Q: The target is a nucleotide pyrophosphohydrolase from a Chloroflexota bacterium.

Target sequence: MPPLTVVQAQVDEWAARYWNGQYWPPLANLARLVEEVGEVARAVNQVHGPKRVKPDEEQAEIGGELADALFTLVCIANSTGVDLQRAFDAALEKYQVRDEGRSIS

Starting minibinder: HFRLADLVLEYEEGGIKFDPDSEEDVKEVSDVVDEVFGDSFSKDQREGIKKIYIAILLLVNEQQ

A: All structures and outcomes here are computed predictions, not laboratory measurements.

Q: In the binder's first helix, Asp6 grazes target Trp24. What does Asp6Asn do?

A: The modelled interaction gets stronger, making this the incumbent, the design on which new replacements build. Asn6 still only grazes the ring, while binder Ser40 gains packing against target Arg42 and binder Val8 loses target Ala28. A neutral amide may suit the aromatic neighbor better than a charge.

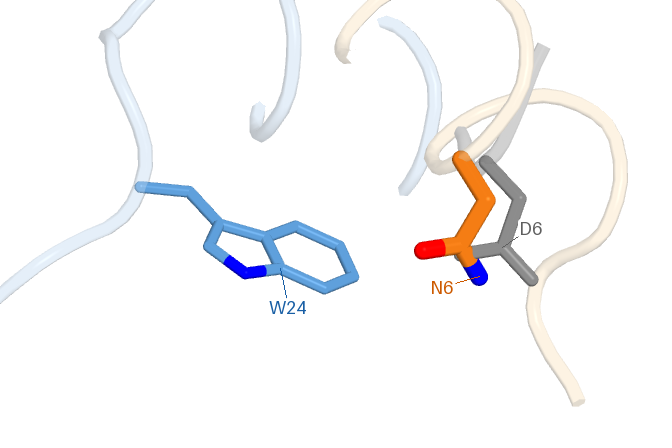
Asp6Asn beside target Trp24, with the old side chain gray, the new one orange and the target blue. Each close-up shows one of several predicted models, with close polar atoms joined by dashes; only those that persist from model to model count as bonds in the text.

Q: Binder Phe2, in the opening loop, lies against target Arg32, Glu35 and Glu36. Binder Leu4 touches that Glu35 and hydrogen-bonds to it through the backbone. What about Phe2Met with Leu4Phe?

A: The calculation disfavors the pair and gives no reliable pose, so the incumbent stays. Losing one ring may cost packing, or adding the other may crowd target Glu35.

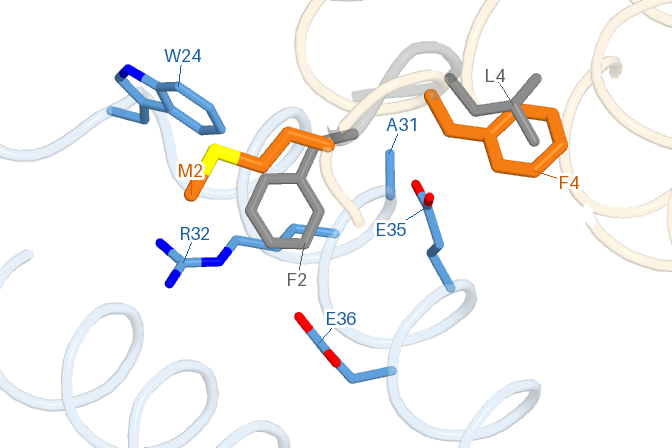
Phe2Met and Leu4Phe near target Arg32, Glu35 and Glu36.

Q: And Ala5Gly with Phe41Met? First-helix Ala5 nestles against target Trp24, Ala31 and Arg32, with a backbone hydrogen bond to Glu35. Binder loop residue Phe41 covers target Gly38 and Ala41.

A: The modelled interaction gets weaker, and neither is kept. The binder's placement is uncertain, but glycine may loosen the helix, and methionine lacks a flat face for covering small residues.

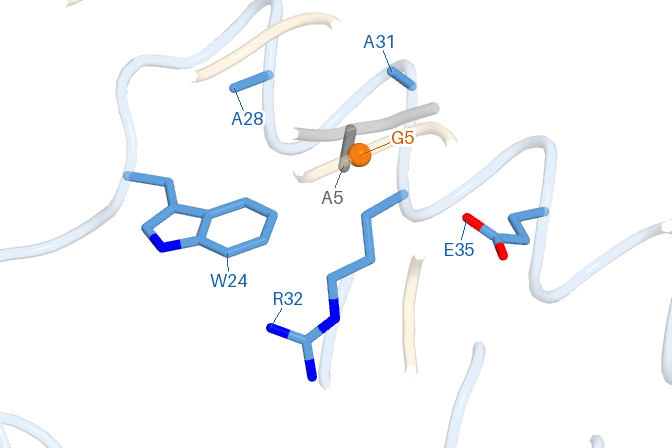
Ala5Gly among target Trp24, Ala31, Arg32 and Glu35.

Q: Lys17Ile and Asp21Asn in the binder's loops, and Lys51Gln in its third helix, replace residues without lasting target contacts. Do they matter?

A: The calculation is essentially indifferent, and the incumbent stands. Binder Ser40 loses its packing against target Arg42. The new residues also stay off the target, which may be why little changes.

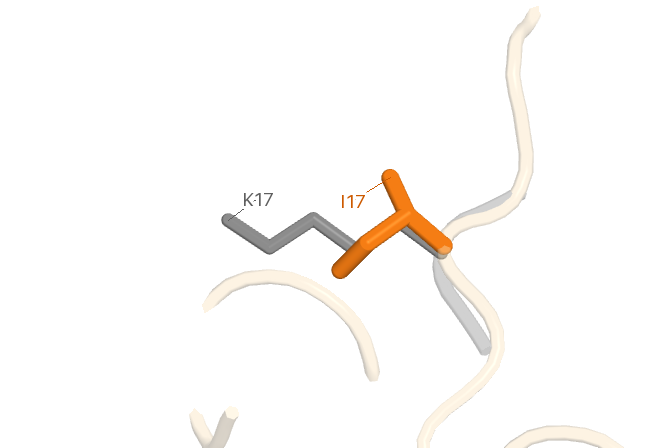
Lys17Ile, with no target residue close enough to draw.

Q: What of Leu4Asp with Tyr53Phe? Binder Leu4 meets target Glu35, while third-helix Tyr53 touches target Ala31 and Val34 and hydrogen-bonds to the backbone of Ala31 and Glu35.

A: They are strongly disfavored by the calculation and dropped, with no dependable pose. Aspartate brings negative charge near a glutamate, and phenylalanine lacks the hydrogen-bonding hydroxyl. Either could be responsible.

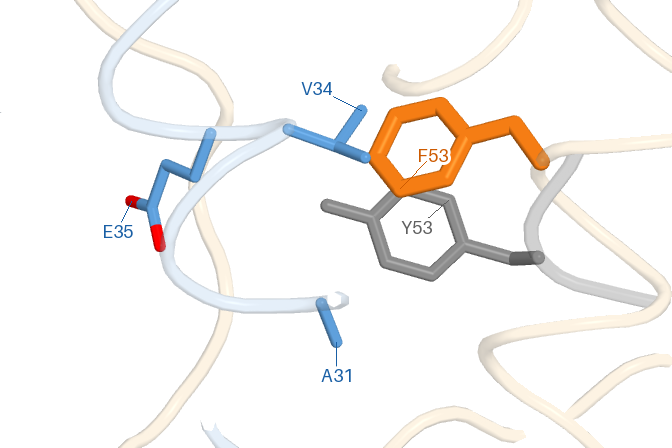
Tyr53Phe beside target Ala31, Val34 and Glu35.

Q: Binder Asn6 brushes target Trp24, and Gly38 in the binder's second helix has no stable contact. How do Asn6Gln and Gly38Lys fare?

A: The modelled interaction is about unchanged, so neither is adopted. Gln6 rests against target Trp24, while Lys38 finds no partner. Binder Val8 and Phe37 pick up target Ala28 and Val34 respectively, and binder Ser40 trades target Arg42 for a hydrogen bond to the backbone of target Gly38. Gains and losses may cancel.

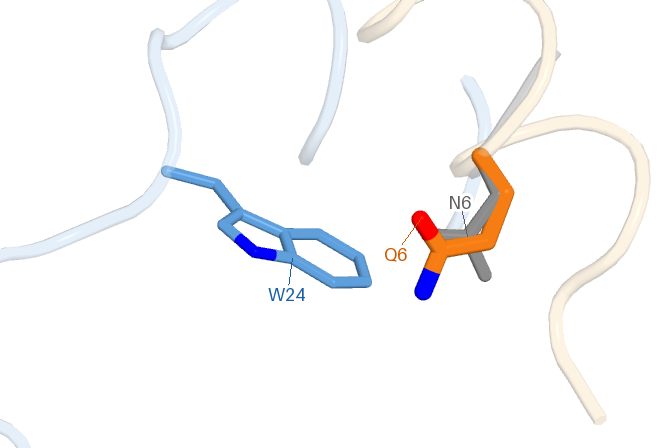
Asn6Gln next to target Trp24.

Q: Consider Leu9Ser, Glu12Arg and Phe37Met. In the first helix, Leu9 touches target Trp24, Pro25 and Ala28, and Glu12 touches that proline. Second-helix Phe37 meets target Glu35 and Gly38.

A: The modelled interaction gets much weaker, and the incumbent remains. No trustworthy pose emerges. Small, polar serine plausibly gives up leucine's hydrophobic packing, though the three effects cannot be separated.

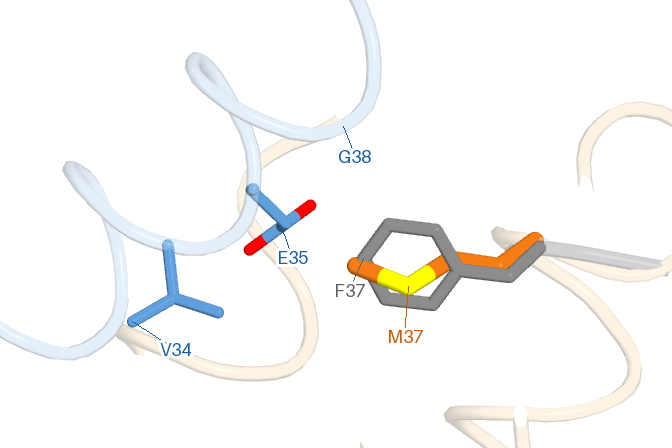
Phe37Met by target Val34, Glu35 and Gly38.

Q: What if Asn6Gln, beside target Trp24, comes with Ile49Val and Leu59Ala? In the third helix, Ile49 has no regular contact and Leu59 leans on target Leu27.

A: The calculation rates this about level, and it is set aside. Ala59 still reaches target Leu27, suggesting that a long side chain is dispensable there. Gln6 and Val49 only skim target Trp24 and Val34 respectively, and binder Phe37 and Ser40 shift as in the earlier Asn6Gln trial.

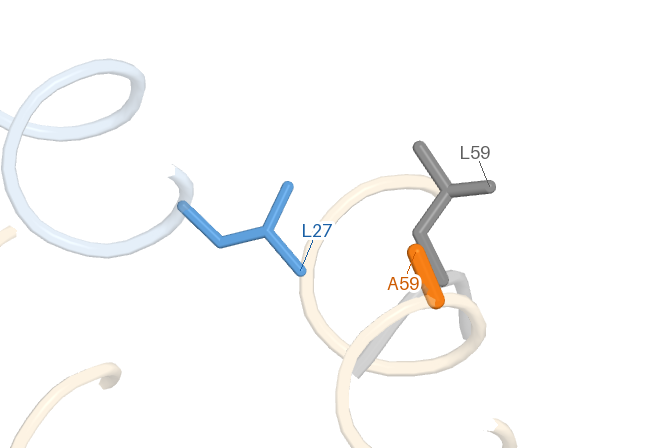
Leu59Ala against target Leu27.

Q: Third-helix Ile52 lightly touches target Val34. What happens with Ile52Glu?

A: It is heavily disfavored by the calculation and discarded, with no convincing pose. A charge beside hydrophobic valine may be costly, or the isoleucine may support the binder's own fold.

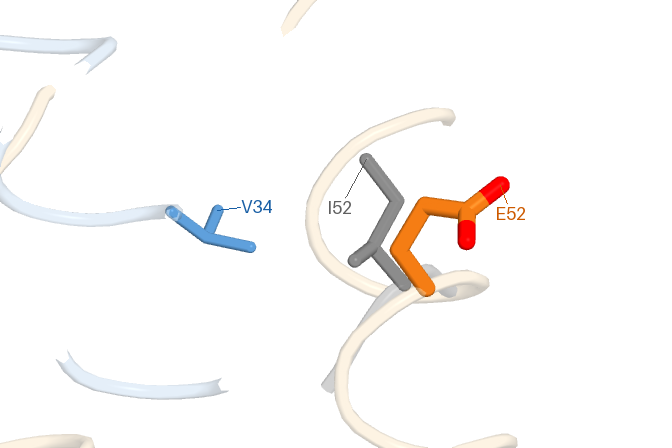
Ile52Glu near target Val34.

Q: And Ile49Val with Leu57Phe, at third-helix positions lacking persistent target contact?

A: The calculation favors them, and both join the incumbent. Neither engages the target. However, binder Val8 gains target Ala28, binder Phe37 gains target Val34, and binder Ser40 hydrogen-bonds to the backbone of target Gly38, while binder Ile56 loses target Ala31. Repacking within the binder may adjust its fit.

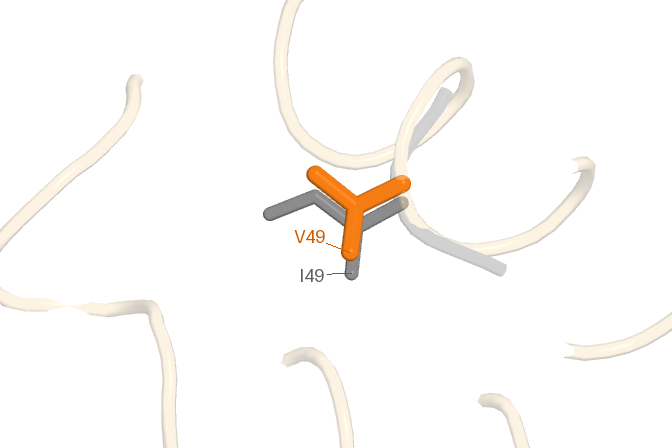
Ile49Val, with no target residue near enough to show.

Q: How about His1Arg, Glu12Gln and Val32Leu? Binder Glu12 touches target Pro25, whereas terminal His1 and second-helix Val32 have no consistent contact.

A: The modelled interaction gets stronger, so all three carry forward. Gln12 keeps the proline contact, the other two stay off the target, and binder Ile56 regains target Ala31. Removing a charge beside proline might help, as might leucine's preference for helices, but no replacement earns sole credit.

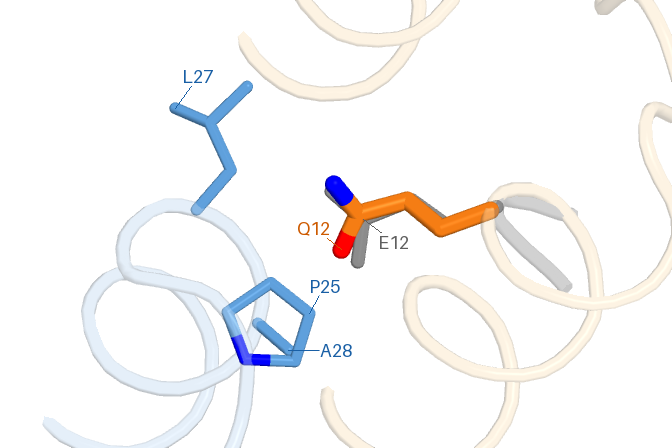
Glu12Gln with target Pro25, Leu27 and Ala28.

Q: Binder Gly38 still has no partner on the target. What does Gly38Lys do alone?

A: It is favored by the calculation and kept. The contacts do not change and offer no explanation. Lysine may steady the second helix, although its earlier pairing with Asn6Gln brings no gain, so the benefit seems to depend on context.

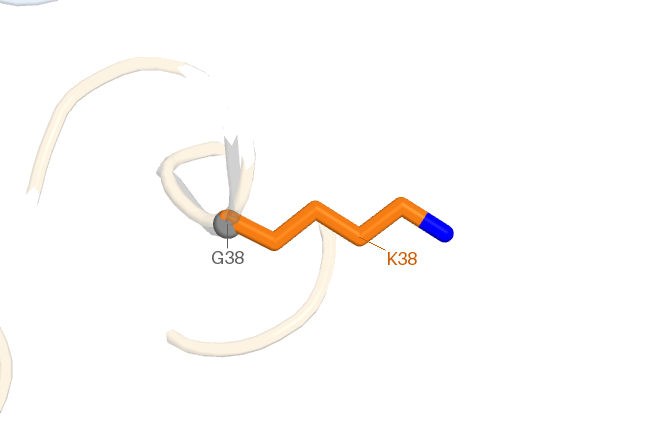
Binder Gly38Lys, with no target residue within drawing range.

Q: What about Ala5Tyr with Phe41Thr? The alanine sits among target Trp24, Ala31, Arg32 and Glu35, and the phenylalanine over target Gly38 and Ala41.

A: The modelled interaction gets far weaker, leaving the incumbent in place. The pose is unresolved, but tyrosine may overfill alanine's niche while threonine covers too little. Together with the Ala5Gly and Phe41Met trial, this suggests that at least one site is particular about shape.

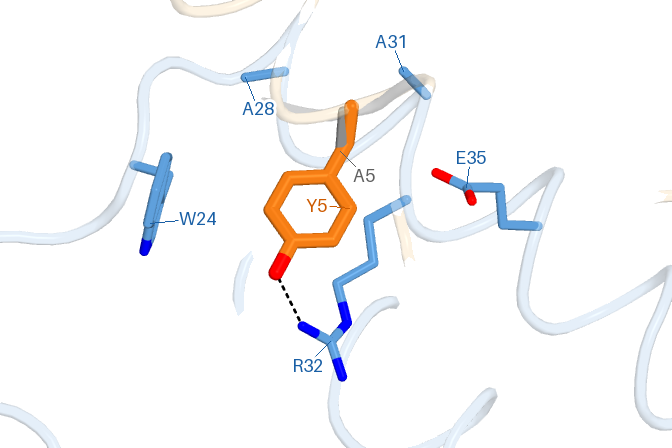
Ala5Tyr amid target Trp24, Ala28, Ala31 and Arg32.

Q: Take Leu9Met, Gln12Ala and Ser40Phe. Binder Leu9 contacts target Trp24, Pro25 and Ala28, and binder Gln12 shares the proline. Second-helix Ser40 touches target Gly38 and hydrogen-bonds to its backbone.

A: The calculation sharply disfavors the set, so none is retained. Met9 keeps leucine's partners, but Ala12 loses the proline. Phe40 spreads over target Gly38, Glu39 and Arg42 without the hydrogen bond. Binder Leu4 and Asp39 lose packing against target Glu35 and Arg42 respectively. The added bulk apparently cannot make up for these losses.

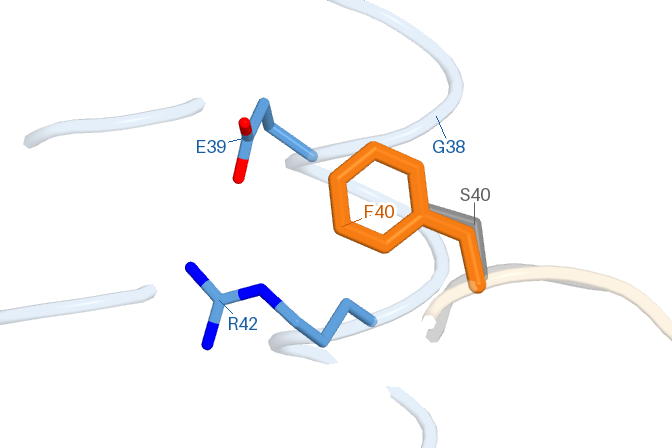
Ser40Phe facing target Gly38, Glu39 and Arg42.

Q: And Leu9Tyr with Ile56Met? Binder Leu9 has those same partners, and third-helix Ile56 rests on target Leu30 and Ala31.

A: A much weaker modelled interaction rules the pair out. Both new residues keep the old partners, and binder Ser40 adds a backbone hydrogen bond to target Asn45, but binder Gln63 loses target Leu27. The altered shapes may nudge the binder out of its close fit.

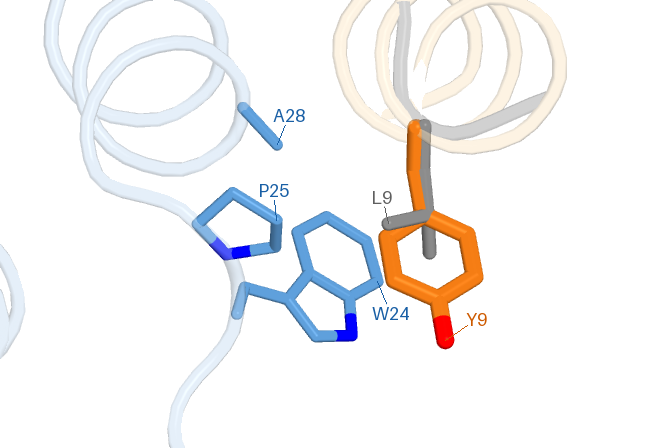
Leu9Tyr against target Trp24, Pro25 and Ala28.

Q: What does Ile56Phe alone do at that contact with target Leu30 and Ala31?

A: It is strongly disfavored by the calculation and not kept. Phe56 holds both partners and adds target Val34, yet binder Val60 and Gln63 lose target Leu27. Both trials at position 56 cost contact with that leucine, suggesting that compact isoleucine lets the end of the helix lie close.

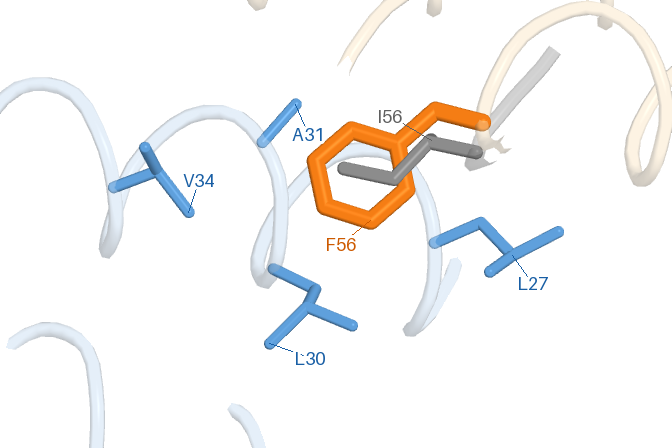
Ile56Phe with target Leu27, Leu30, Ala31 and Val34.

Q: Which design comes out best overall?

A: The incumbent carrying His1Arg, Asp6Asn, Glu12Gln, Val32Leu, Gly38Lys, Ile49Val and Leu57Phe. The calculation greatly favors it over the start, and its interface is confidently predicted.

Final sequence: RFRLANLVLEYQEGGIKFDPDSEEDVKEVSDLVDEVFKDSFSKDQREGVKKIYIAIFLLVNEQQ

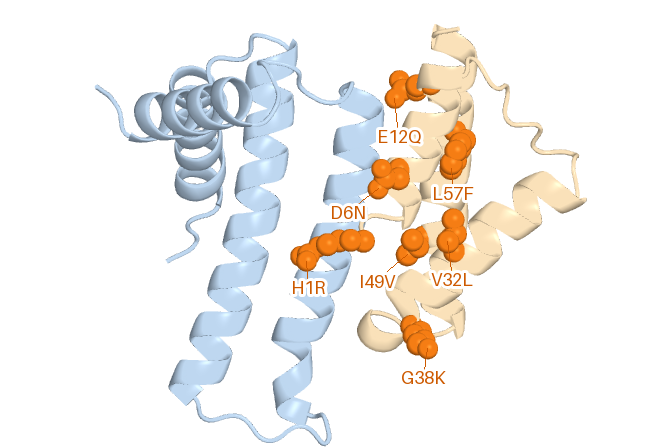
The final complex, with the target pale blue, the binder pale orange and side chains that differ from the start as orange spheres.

Q: What does this target want from a binder?

A: The predictions favor closely fitted, mostly hydrophobic side chains along the target's Trp24–Pro25 loop and its helical surface from Leu27 to Arg42. On the binder, that means aromatic rings at 2, 37 and 41, small alanine at 5, and aliphatic residues at 8, 9, 56 and 60, with 59 apparently more tolerant. Many of these preferences are inferred from combined replacements.

The favored design also keeps hydrogen bonds from the backbone of binder residues 3 to 5 to target Glu35, and from binder Tyr53 and Ser40 to the target's backbone. Neutral amides at binder positions 6 and 12 flank the target's loop, and the predicted gains come from replacements at or beyond the rim of the interface.

In the binder, the predictions argue most directly against glutamate at 52 and phenylalanine at 56. More tentatively, they argue against an acid at 4, bulky rings at 5, 9 or 40, and removing the hydroxyl of Tyr53.